# Fitting a nanobody to a YhcH/YjgK/YiaL family protein

How do you cover a greasy patch when polar groups run through the middle of it? This site on a YhcH/YjgK/YiaL family protein spreads phenylalanines, leucines and isoleucines across helices, strands and loops, mixed with glutamines, charges and exposed backbone. A binder has to bury the carbon without leaving the polar atoms short of partners.

Ours is a 122-residue nanobody, and each candidate is compared with the parent, the best design so far. All structures and binding effects here are computed, not measured in a lab.

The target: MIVSSLQAWPAQQAAFHPAIRQALAFIASQDFQRFAPGKIDLIPGKLFCLLQEMESVPFAQARPESHKQFIDIQYLISGEERMGVSRAESGCPRVTEDRTPQQDILFWHVEDEETQITLKPGMFAVFFPQDIHRPCCHPRDGERQHIRKAVMKIDRALLEEGL

The starting nanobody: EVQLQASGGGFVQPGGSLRLSCAASGATLDDSSVGWFRQAPGKEREFVSAIITIDGVLHYYADSVKGRFTISRDNSKNTVYLQMNSLRAEDTATYYCAWKDLLRAGVGYDYWGQGTQVTVSS

Co-folded model of the target and the binder:
């Protein structure tokens, strides 16, 4: 998992894979003042952007999830979003629902205390397949947010060198 | 109006090489995605390679072609190339190029070229 911002990441770009850098540059090139939910393909089925709009939910109502095939870059356009984060490889979380291969999503039960992050406009998080994330949570208990975000989906095969 | 002319296909023996060309008219290669796809008879179209130009140029390859194929561009000719080396029988297909303006929203590519046939046979 990587947490940063569009303002900060160019100074950190040596830490990012070239495909992740190009996805961030694509986000930076977009004019979100005219936001509309939808999809923008860069390479259909391999590299694309989902423009999403939703209301936040209480932390306990959100479901921890992960992805097997795609790396996510979740960029917050407006609102505030809290997320819980856990390690799939730790052995404590367990899968409760596997929707693969039809959808690239697994849902988890997480008993242990989760690491929490809050994204504000201009911030992003990169989630790799091992990164369990509980998205779309109120930033503070009882504080509902109208969230607009861009989610870049990068097929992990585009980054892999045969691993 | 954007038009894409795919060419350079042909018959080649296994281990041979071909260079495909995708000449664009009415399009810029800047702020764009140009992809190569292939389709064998009775199979679904599959991704081969793409060149994406947004704040720099990055090249993408399917696992099946990494190390054998190289995508490149020539802005003076408004053309994208696919250099195919170490060709195998399973590379036999019709190859298509496609283009998308990345400054516009949309599903899929905006324009597709006509296919060019690649046949690899001993």
């Amino acid at each position: 998992m990587i947490v940063s911002s569009l303002q900060a990441w160019p100074a950190q770009q040596a830490a990012f894979h070239p495909a992740i850098r190009q996805a961030l540059a694509f986000i930076a090139s977009q004019d979100f003042q005219r936001f509309a939910p939808g999809k923008i393909d860069l390479i259909p089925g391999k590299l694309f952007c989902l423009l999403q709009e939703m209301e936040s939910v209480p932390f306990a109502q959100a479901r921890p999830e992960s992805h097997k095939q795609f790396i996510d870059i979740q960029y917050l356009i407006s609102g505030e979003e809290r997320m819980g984060v856990s390690r799939a490889e730790s052995g404590c979380p367990r899968v409760t629902e596997d929707r693969t291969p039809q959808q690239d999503i697994l849902f988890w039960h997480v008993e242990d205390e989760e690491t929490q992050i809050t994204l504000k406009p201009g911030m992003f998080a990169v989630f790799f397949p091992q990164d369990i994330h509980r998205p779309c949570c109120h930033p503070r208990d009882g504080e509902r947010q109208h969230i607009r975000k861009a989610v870049m989906k990068i097929d992990r095969a585009l980054l892999e060198e045969g691993l | 109006e954007v038009q894409l002319q795919a060419s350079g296909g042909g018959f080649v023996q296994p281990g041979g090489s071909l260079r495909l060309s995708c000449a664009a008219s009415g399009a810029t290669l800047d702020d764009s995605s140009v992809g190569w796809f292939r389709q064998a008879p009775g199979k679904e179209r599959e991704f081969v390679s793409a060149i994406i130009t947004i704040d720099g140029v990055l090249h993408y390859y399917a696992d099946s072609v990494k190390g054998r194929f190289t995508i490149s561009r020539d802005n003076s000719k408004n053309t994208v190339y696919l250099q195919m080396n170490s060709l195998r029988a399973e590379d036999t297909a019709t190859y298509y190029c496609a283009w998308k303006d990345l400054l516009r929203a949309g599903v899929g590519y905006d324009y597709w070229g006509q296919g060019t046939q690649v046949t690899v046979s001993s």

Numbering runs sequentially along each chain, with no antibody scheme, and mutations are always in the binder. At the start, its CDR2 loop lies against the target's helix around Gln22 and Phe26, CDR3 meets the target's strand around Asp41, and framework residues help cover the target's Ile43.

## T53R/L58S/L102Y

With T53R/L58S/L102Y, the binder is expected to bind much less tightly. In the parent, CDR2's Thr53 only grazes the target's Gln22, Leu58 covers its Pro18, Ala19 and Gln22, and CDR3's Leu102 rests on its Phe26 and Leu42. The candidate has no reliable pose. Shrinking one leucine and enlarging the other may spoil both patches, but we can't assign blame.

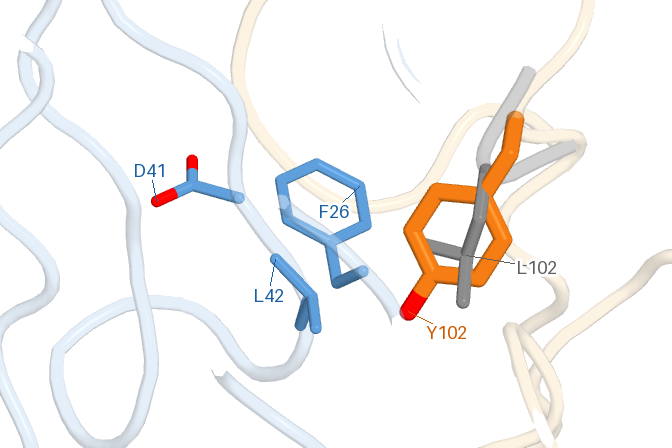
L102Y laid onto the parent's pose near the target's Phe26, Asp41 and Leu42, with the old side chain gray, the new one orange and target residues blue. Only one of the repeated predictions is pictured each time, with dashes for its possible hydrogen bonds; the text counts only contacts that most of the models share.

## A105P

Compared with the parent, A105P is predicted to enhance affinity. The alanine in CDR3 touches the target's Ile40; proline keeps that contact and reaches Phe35 too. Its ring probably supplies useful nonpolar surface and may also stiffen the loop. This candidate becomes the parent.

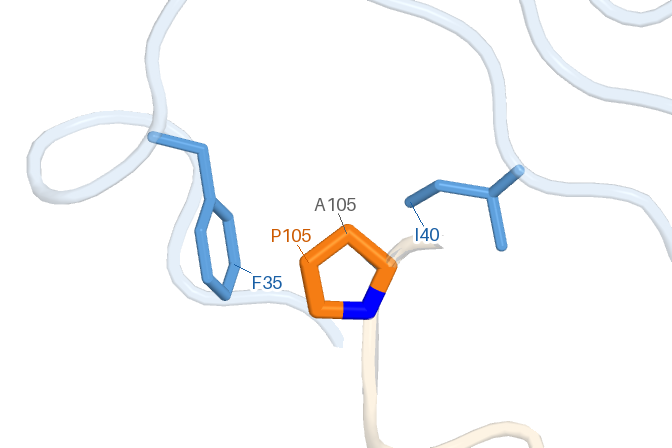
A105P beside the target's Phe35 and Ile40.

## I52L/I54L/V107R

Carrying I52L/I54L/V107R, the binder forms a weaker predicted interaction than the parent does. The CDR2 leucines repeat the isoleucines' contacts, position 52 with the target's Gln22, Leu42 and Ile43, and position 54 with its Phe26. In CDR3, Val107 leans on the target's Lys39, which arginine barely reaches. That lost packing could contribute, though the mutations aren't separated.

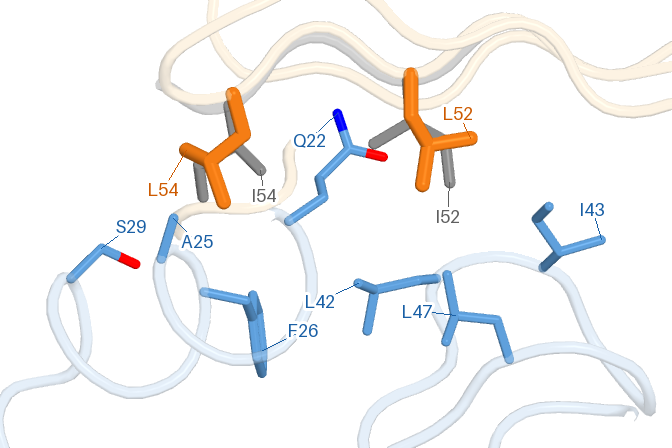
I52L and I54L among the target's Gln22, Phe26, Leu42 and Ile43.

## I54L/K100H/P105S/V107L

Let's talk about I54L/K100H/P105S/V107L. The set is predicted to hurt binding. Leu54 adds contact with the target's Ala25, and Leu107 takes over a backbone hydrogen bond to the target's Asp41 from Gly106. But His100 only brushes Asp41, where lysine sat snugly, and Ser105 lets go of the target's Phe35 and Ile40. Giving up the helpful proline is a plausible part of the cost.

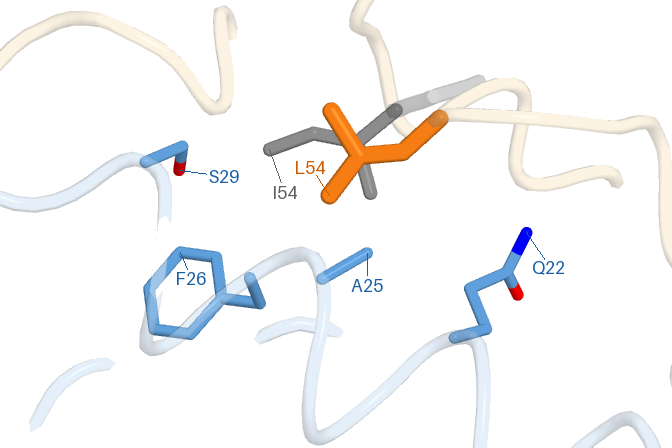
I54L near the target's Gln22, Ala25, Phe26 and Ser29.

## I54V/L58P/V107I/Y109Q

I54V/L58P/V107I/Y109Q is strongly unfavorable for predicted binding. In the parent, these positions touch the target's Phe26, the helix around Ala19, Lys39 and Pro44, respectively. The candidate can't be placed with confidence. Proline at 58 might distort the backbone as well as remove leucine's coverage, but any of the four could contribute.

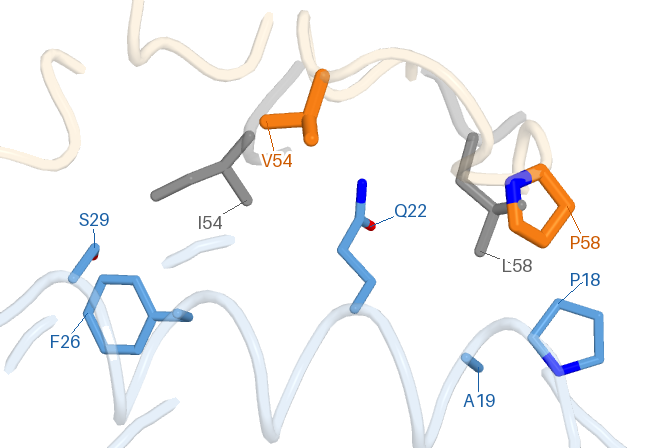
L58P and I54V laid onto the parent's pose near the target's Pro18, Ala19, Gln22 and Phe26.

## I54L/K100Y/V107R

With I54L/K100Y/V107R, the binder is expected to bind more tightly. Position 100 trades lysine's contact with the target's Asp41 for an aromatic ring against its Ile40 and Leu42. Leu54 adds Ala25 and a backbone hydrogen bond to Gln22 on the target, while Arg107 finds no lasting partner.

The pose shifts, too: the binder's Asp63 forms a salt bridge with the target's Lys46, and its Ser33 loses a hydrogen bond to the target's Leu42 backbone. I54L and V107R have both appeared in a losing set, which points toward the tyrosine without isolating it. All three mutations carry forward.

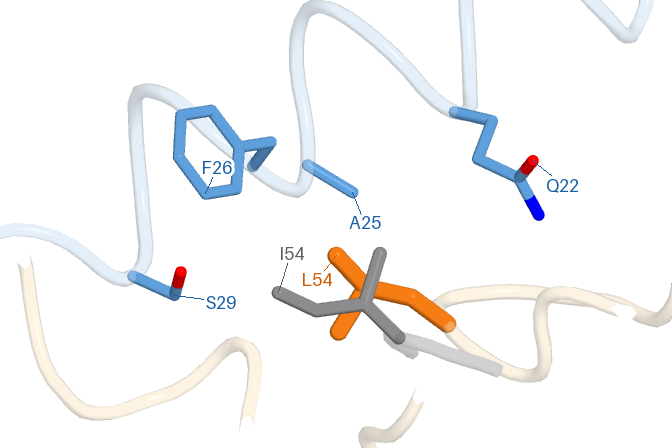
I54L with the target's Gln22, Ala25, Phe26 and Ser29.

## D55V

Relative to the new parent, D55V is predicted to reduce affinity sharply. Asp55 in CDR2 sits against the target's Ala25, whereas valine just skims it and nearby residues. Neighboring Leu54 also loses its backbone hydrogen bond to the target's Gln22. A branched, nonpolar side chain may suit this loop's shape poorly.

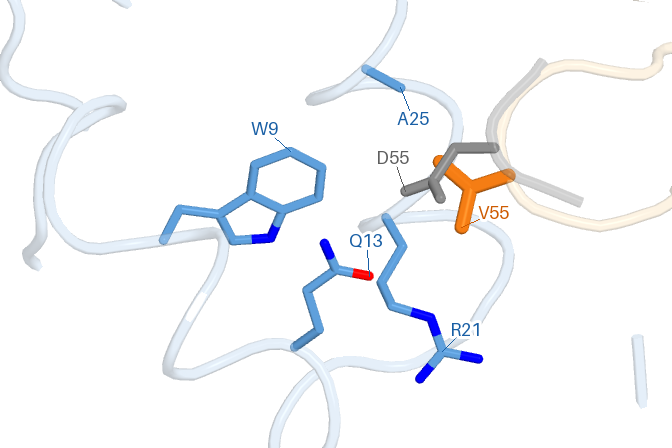
D55V near the target's Trp9, Gln13, Arg21 and Ala25.

## L54S

Carrying L54S, the binder makes a far weaker computed interaction than the parent. Leu54 covers the target's Ala25 and Phe26, and with serine no trustworthy pose emerges. As this is the only change, the likely lesson is that a small hydroxyl side chain can't replace hydrophobic bulk on this helix.

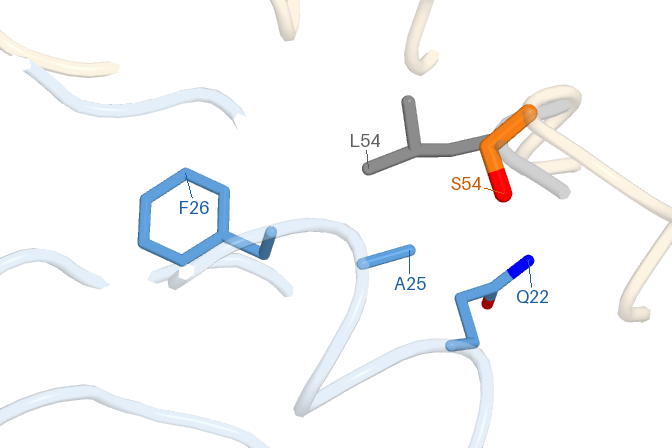
L54S laid onto the parent's pose beside the target's Gln22, Ala25 and Phe26.

## I52L/D55N/Y100K

Now consider I52L/D55N/Y100K, which is predicted to hurt binding. Leu52 and Asn55 keep their predecessors' contacts. Lys100, however, leaves the target's Ile40 and Leu42 for its Asp41, and the salt bridge from the binder's Asp63 to the target's Lys46 disappears. The interface drifts back toward its earlier arrangement, suggesting that tyrosine helps hold the shifted pose.

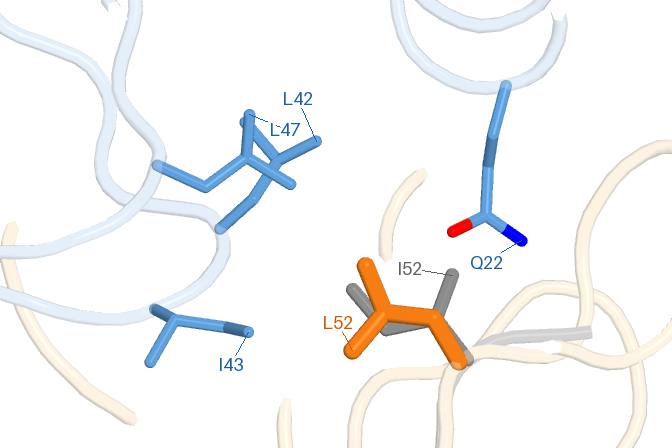
I52L among the target's Gln22, Leu42, Ile43 and Leu47.

## I52L/T53S/Y100K/L103R

I52L/T53S/Y100K/L103R is very unfavorable for modelled binding. Leu52 preserves its contacts, position 53 stays off the target, and CDR3's position 103 remains at the fringe. Lys100 again abandons the target's Ile40 and Leu42, and Leu54 loses its hydrogen bond to the target's Gln22. The contacts don't clearly explain why this drop is so large.

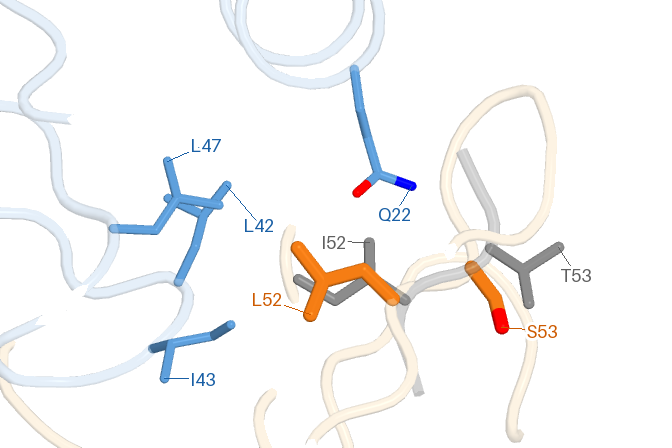
I52L and T53S near the target's Gln22, Leu42, Ile43 and Leu47.

## I52L/T53S/D55N/G106E

With I52L/T53S/D55N/G106E, we expect tighter binding. Gly106 hardly meets the target, but glutamate lies against its Phe35, presumably using the carbon stretch of the side chain. In CDR2, Leu52 keeps the target's Gln22 and Ile43 but releases Leu42, Ser53 grazes Gln22, and Asn55 stays on Ala25.

CDR3 resettles: Tyr100 gains a hydrogen bond to the target's Asp41 backbone, and Pro105 takes over the target's Phe26 from Leu102. The three CDR2 mutations have each appeared in losing sets, so G106E is a tempting explanation, though it is never tested alone. All four enter the parent.

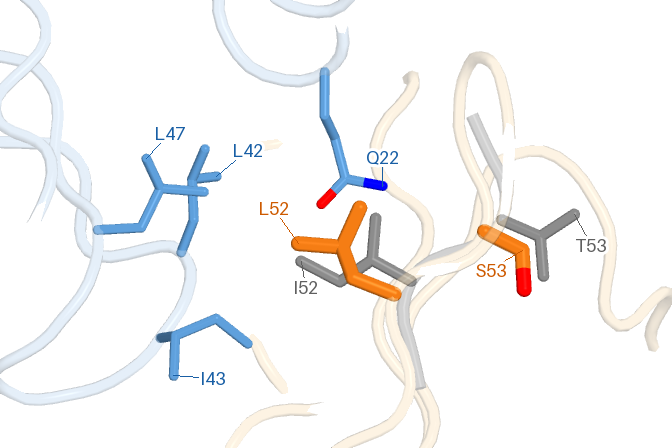
I52L and T53S beside the target's Gln22, Leu42, Ile43 and Leu47.

## Y109E

Set against this parent, Y109E is predicted to reduce affinity greatly. Tyr109 in CDR3 only lightly touches the target's Leu42 and Ile43, and glutamate makes no stable contact. Farther away, the binder's Asp63 loses its salt bridge with the target's Lys46. So slight a direct contact hardly explains the drop; the ring may instead support the loop's shape.

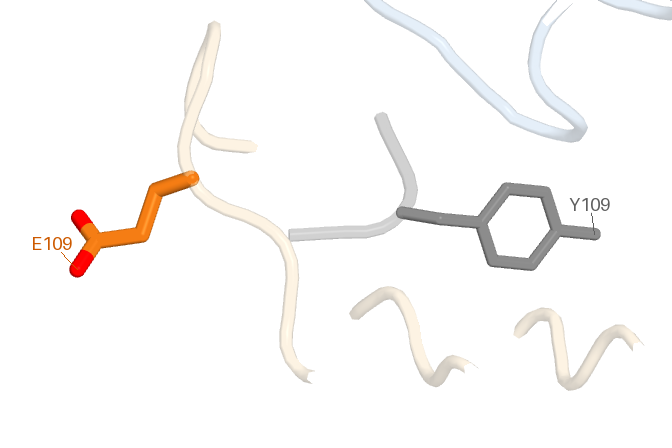
Y109E with the parent laid onto the new pose, and no target residue close enough to be drawn.

## L52G/Y100L/L103V/E106D

Carrying L52G/Y100L/L103V/E106D, the binder is modelled to interact much more weakly, and it has no dependable pose. Glycine removes the side chain that covers the target's Gln22 and Ile43. Leucine lacks Tyr100's hydroxyl and ring, and aspartate has less reach than Glu106 toward the target's Phe35. Several supports probably fail together.

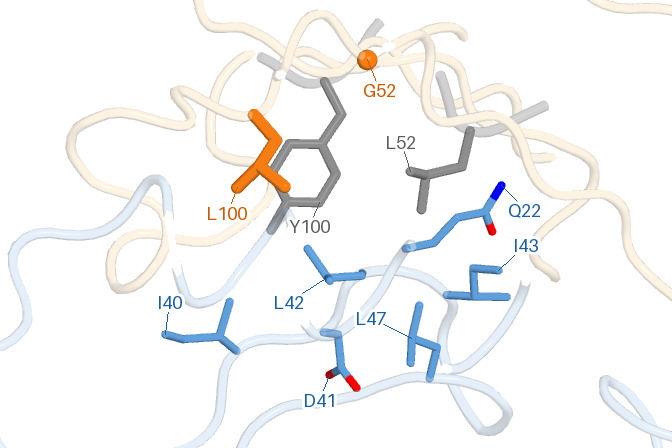
Y100L and L52G near the target's Gln22, Asp41, Leu42 and Ile43.

## Y109D

Let's turn to Y109D. It is predicted to hurt binding badly. Tyrosine's light touch on the target's Leu42 and Ile43 gives way to an uncertain pose. With glutamate also failing, position 109 appears to need its ring, to reject negative charge, or both.

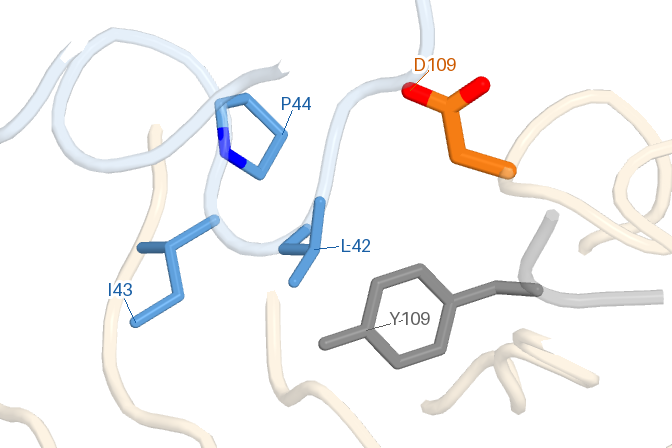
Y109D near the target's Leu42, Ile43 and Pro44.

## L103V

L103V is about neutral for predicted binding. Leucine brushes the target's Ser29 and Gln30, and valine brushes its Arg34 instead. Neither buries much, which probably explains the tolerance. The parent keeps leucine.

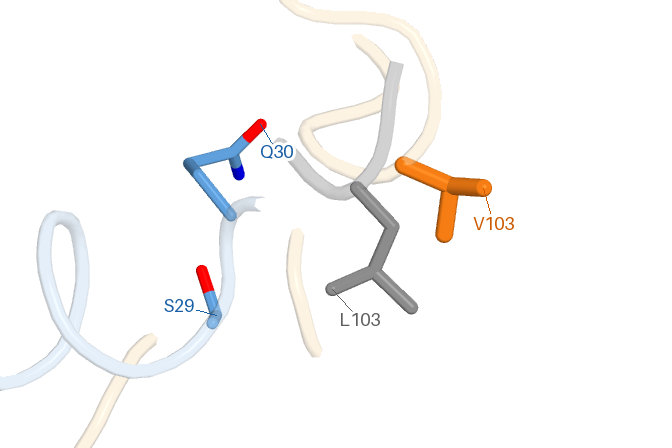
L103V near the target's Ser29 and Gln30.

## N55M/Y100K/P105Y/Y109I

With N55M/Y100K/P105Y/Y109I, the binder should bind far less tightly, by the prediction. Met55 stays on the target's Ala25, but Lys100 loses its Leu42 and Ile109 loses touch altogether. Pro105 nestles among the target's Phe26, Gln30, Phe35 and Ile40, while the larger tyrosine keeps only Ile40. The pose shifts, and these losses likely compound.

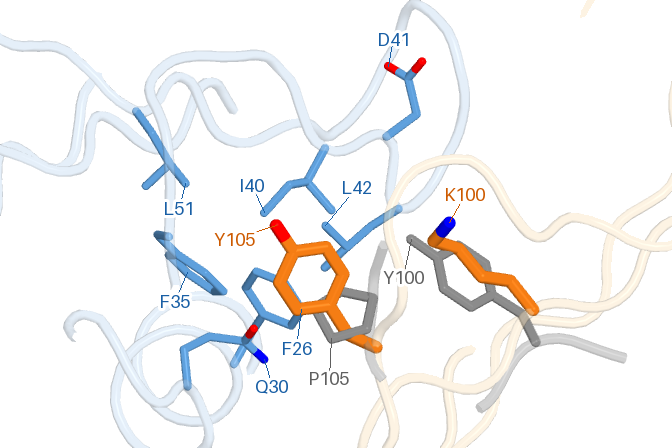
P105Y and Y100K near the target's Phe26, Phe35, Ile40, Asp41 and Leu42.

## A50V

Compared with the parent, A50V is predicted to lower affinity substantially. Ala50 in CDR2 scarcely reaches the target's Ile43, while valine presses against it, and Tyr109 gains a hydrogen bond to the target's Leu42 backbone. These look like improvements, so the contacts don't explain the result. Crowding is one possibility.

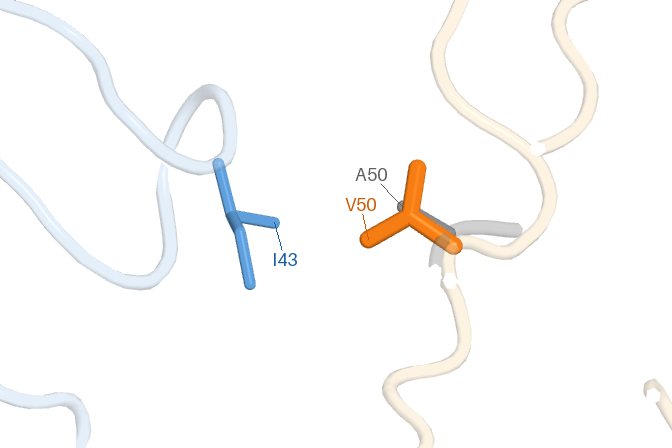
A50V beside the target's Ile43.

## G56Q

Carrying G56Q, the binder forms a predicted interaction that roughly matches the parent's. Gly56 in CDR2 just grazes the target's Gln22; glutamine hydrogen-bonds to the target's Pro18 backbone and Arg21, and through its own backbone to Gln22. Meanwhile, Leu58 slips off the target's Ala19. The new bonds may merely replace bonds to water, and the parent keeps glycine.

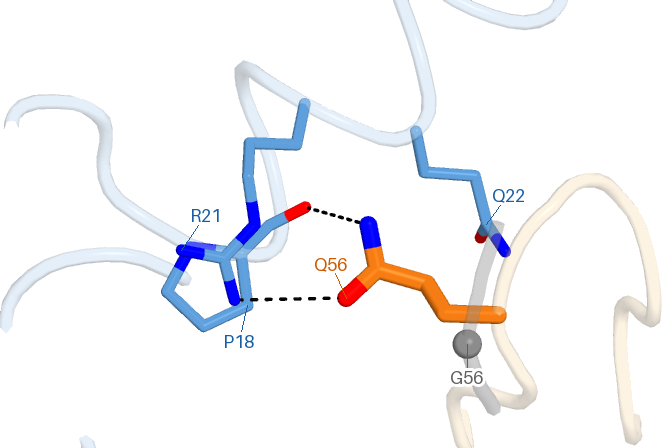
G56Q with the target's Pro18, Arg21 and Gln22.

## What this target wants

The best design carries I52L/T53S/I54L/D55N/K100Y/A105P/G106E/V107R and is predicted to bind far better than the starting nanobody.

Its sequence: EVQLQASGGGFVQPGGSLRLSCAASGATLDDSSVGWFRQAPGKEREFVSAILSLNGVLHYYADSVKGRFTISRDNSKNTVYLQMNSLRAEDTATYYCAWYDLLRPERGYDYWGQGTQVTVSS

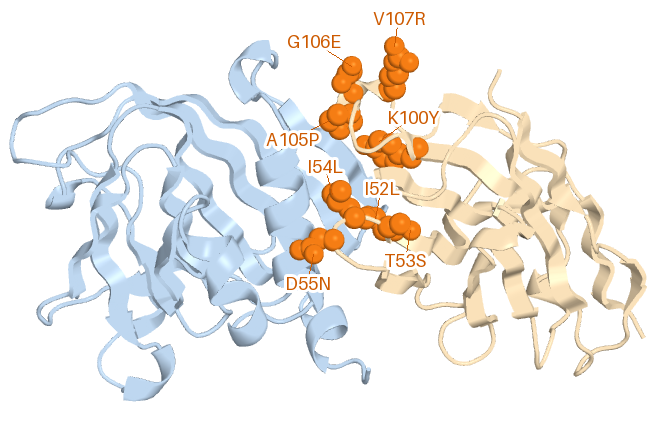
The whole final complex, with the target pale blue, the binder pale orange and side chains that differ from the start as orange spheres.

The predictions favor hydrophobic coverage of the target's helix, edged with hydrogen bonds. The binder's Leu54 covers Ala25 and Phe26, its Leu58 covers Pro18 and Ala19, and its Leu52 spans Gln22 and Ile43. The target's Gln22 also bonds to the binder's backbone at 52 and 54 and to framework Tyr60. Framework Phe47 and Tyr60 help bury the target's Ile43, while the binder's Asp63 and Lys66 pair with the target's Lys46 and Glu161.

In CDR3, the models favor a compact proline at 105 among the target's Phe26, Phe35 and Ile40. They also favor tyrosine at 100, lying on the target's Leu42 and bonding to its Asp41 backbone, and glutamate at 106 against its Phe35, although those two gains come only in combinations.

The predictions argue against serine at 54, valine at 50 or 55, and acidic residues in place of Tyr109, and every candidate that restores Lys100 scores as a predicted loss. Positions 56 and 103 tolerate glutamine and valine, respectively. Added contacts alone are no guide here: the computed gains come when nonpolar surface fits the target and the surrounding hydrogen bonds largely survive.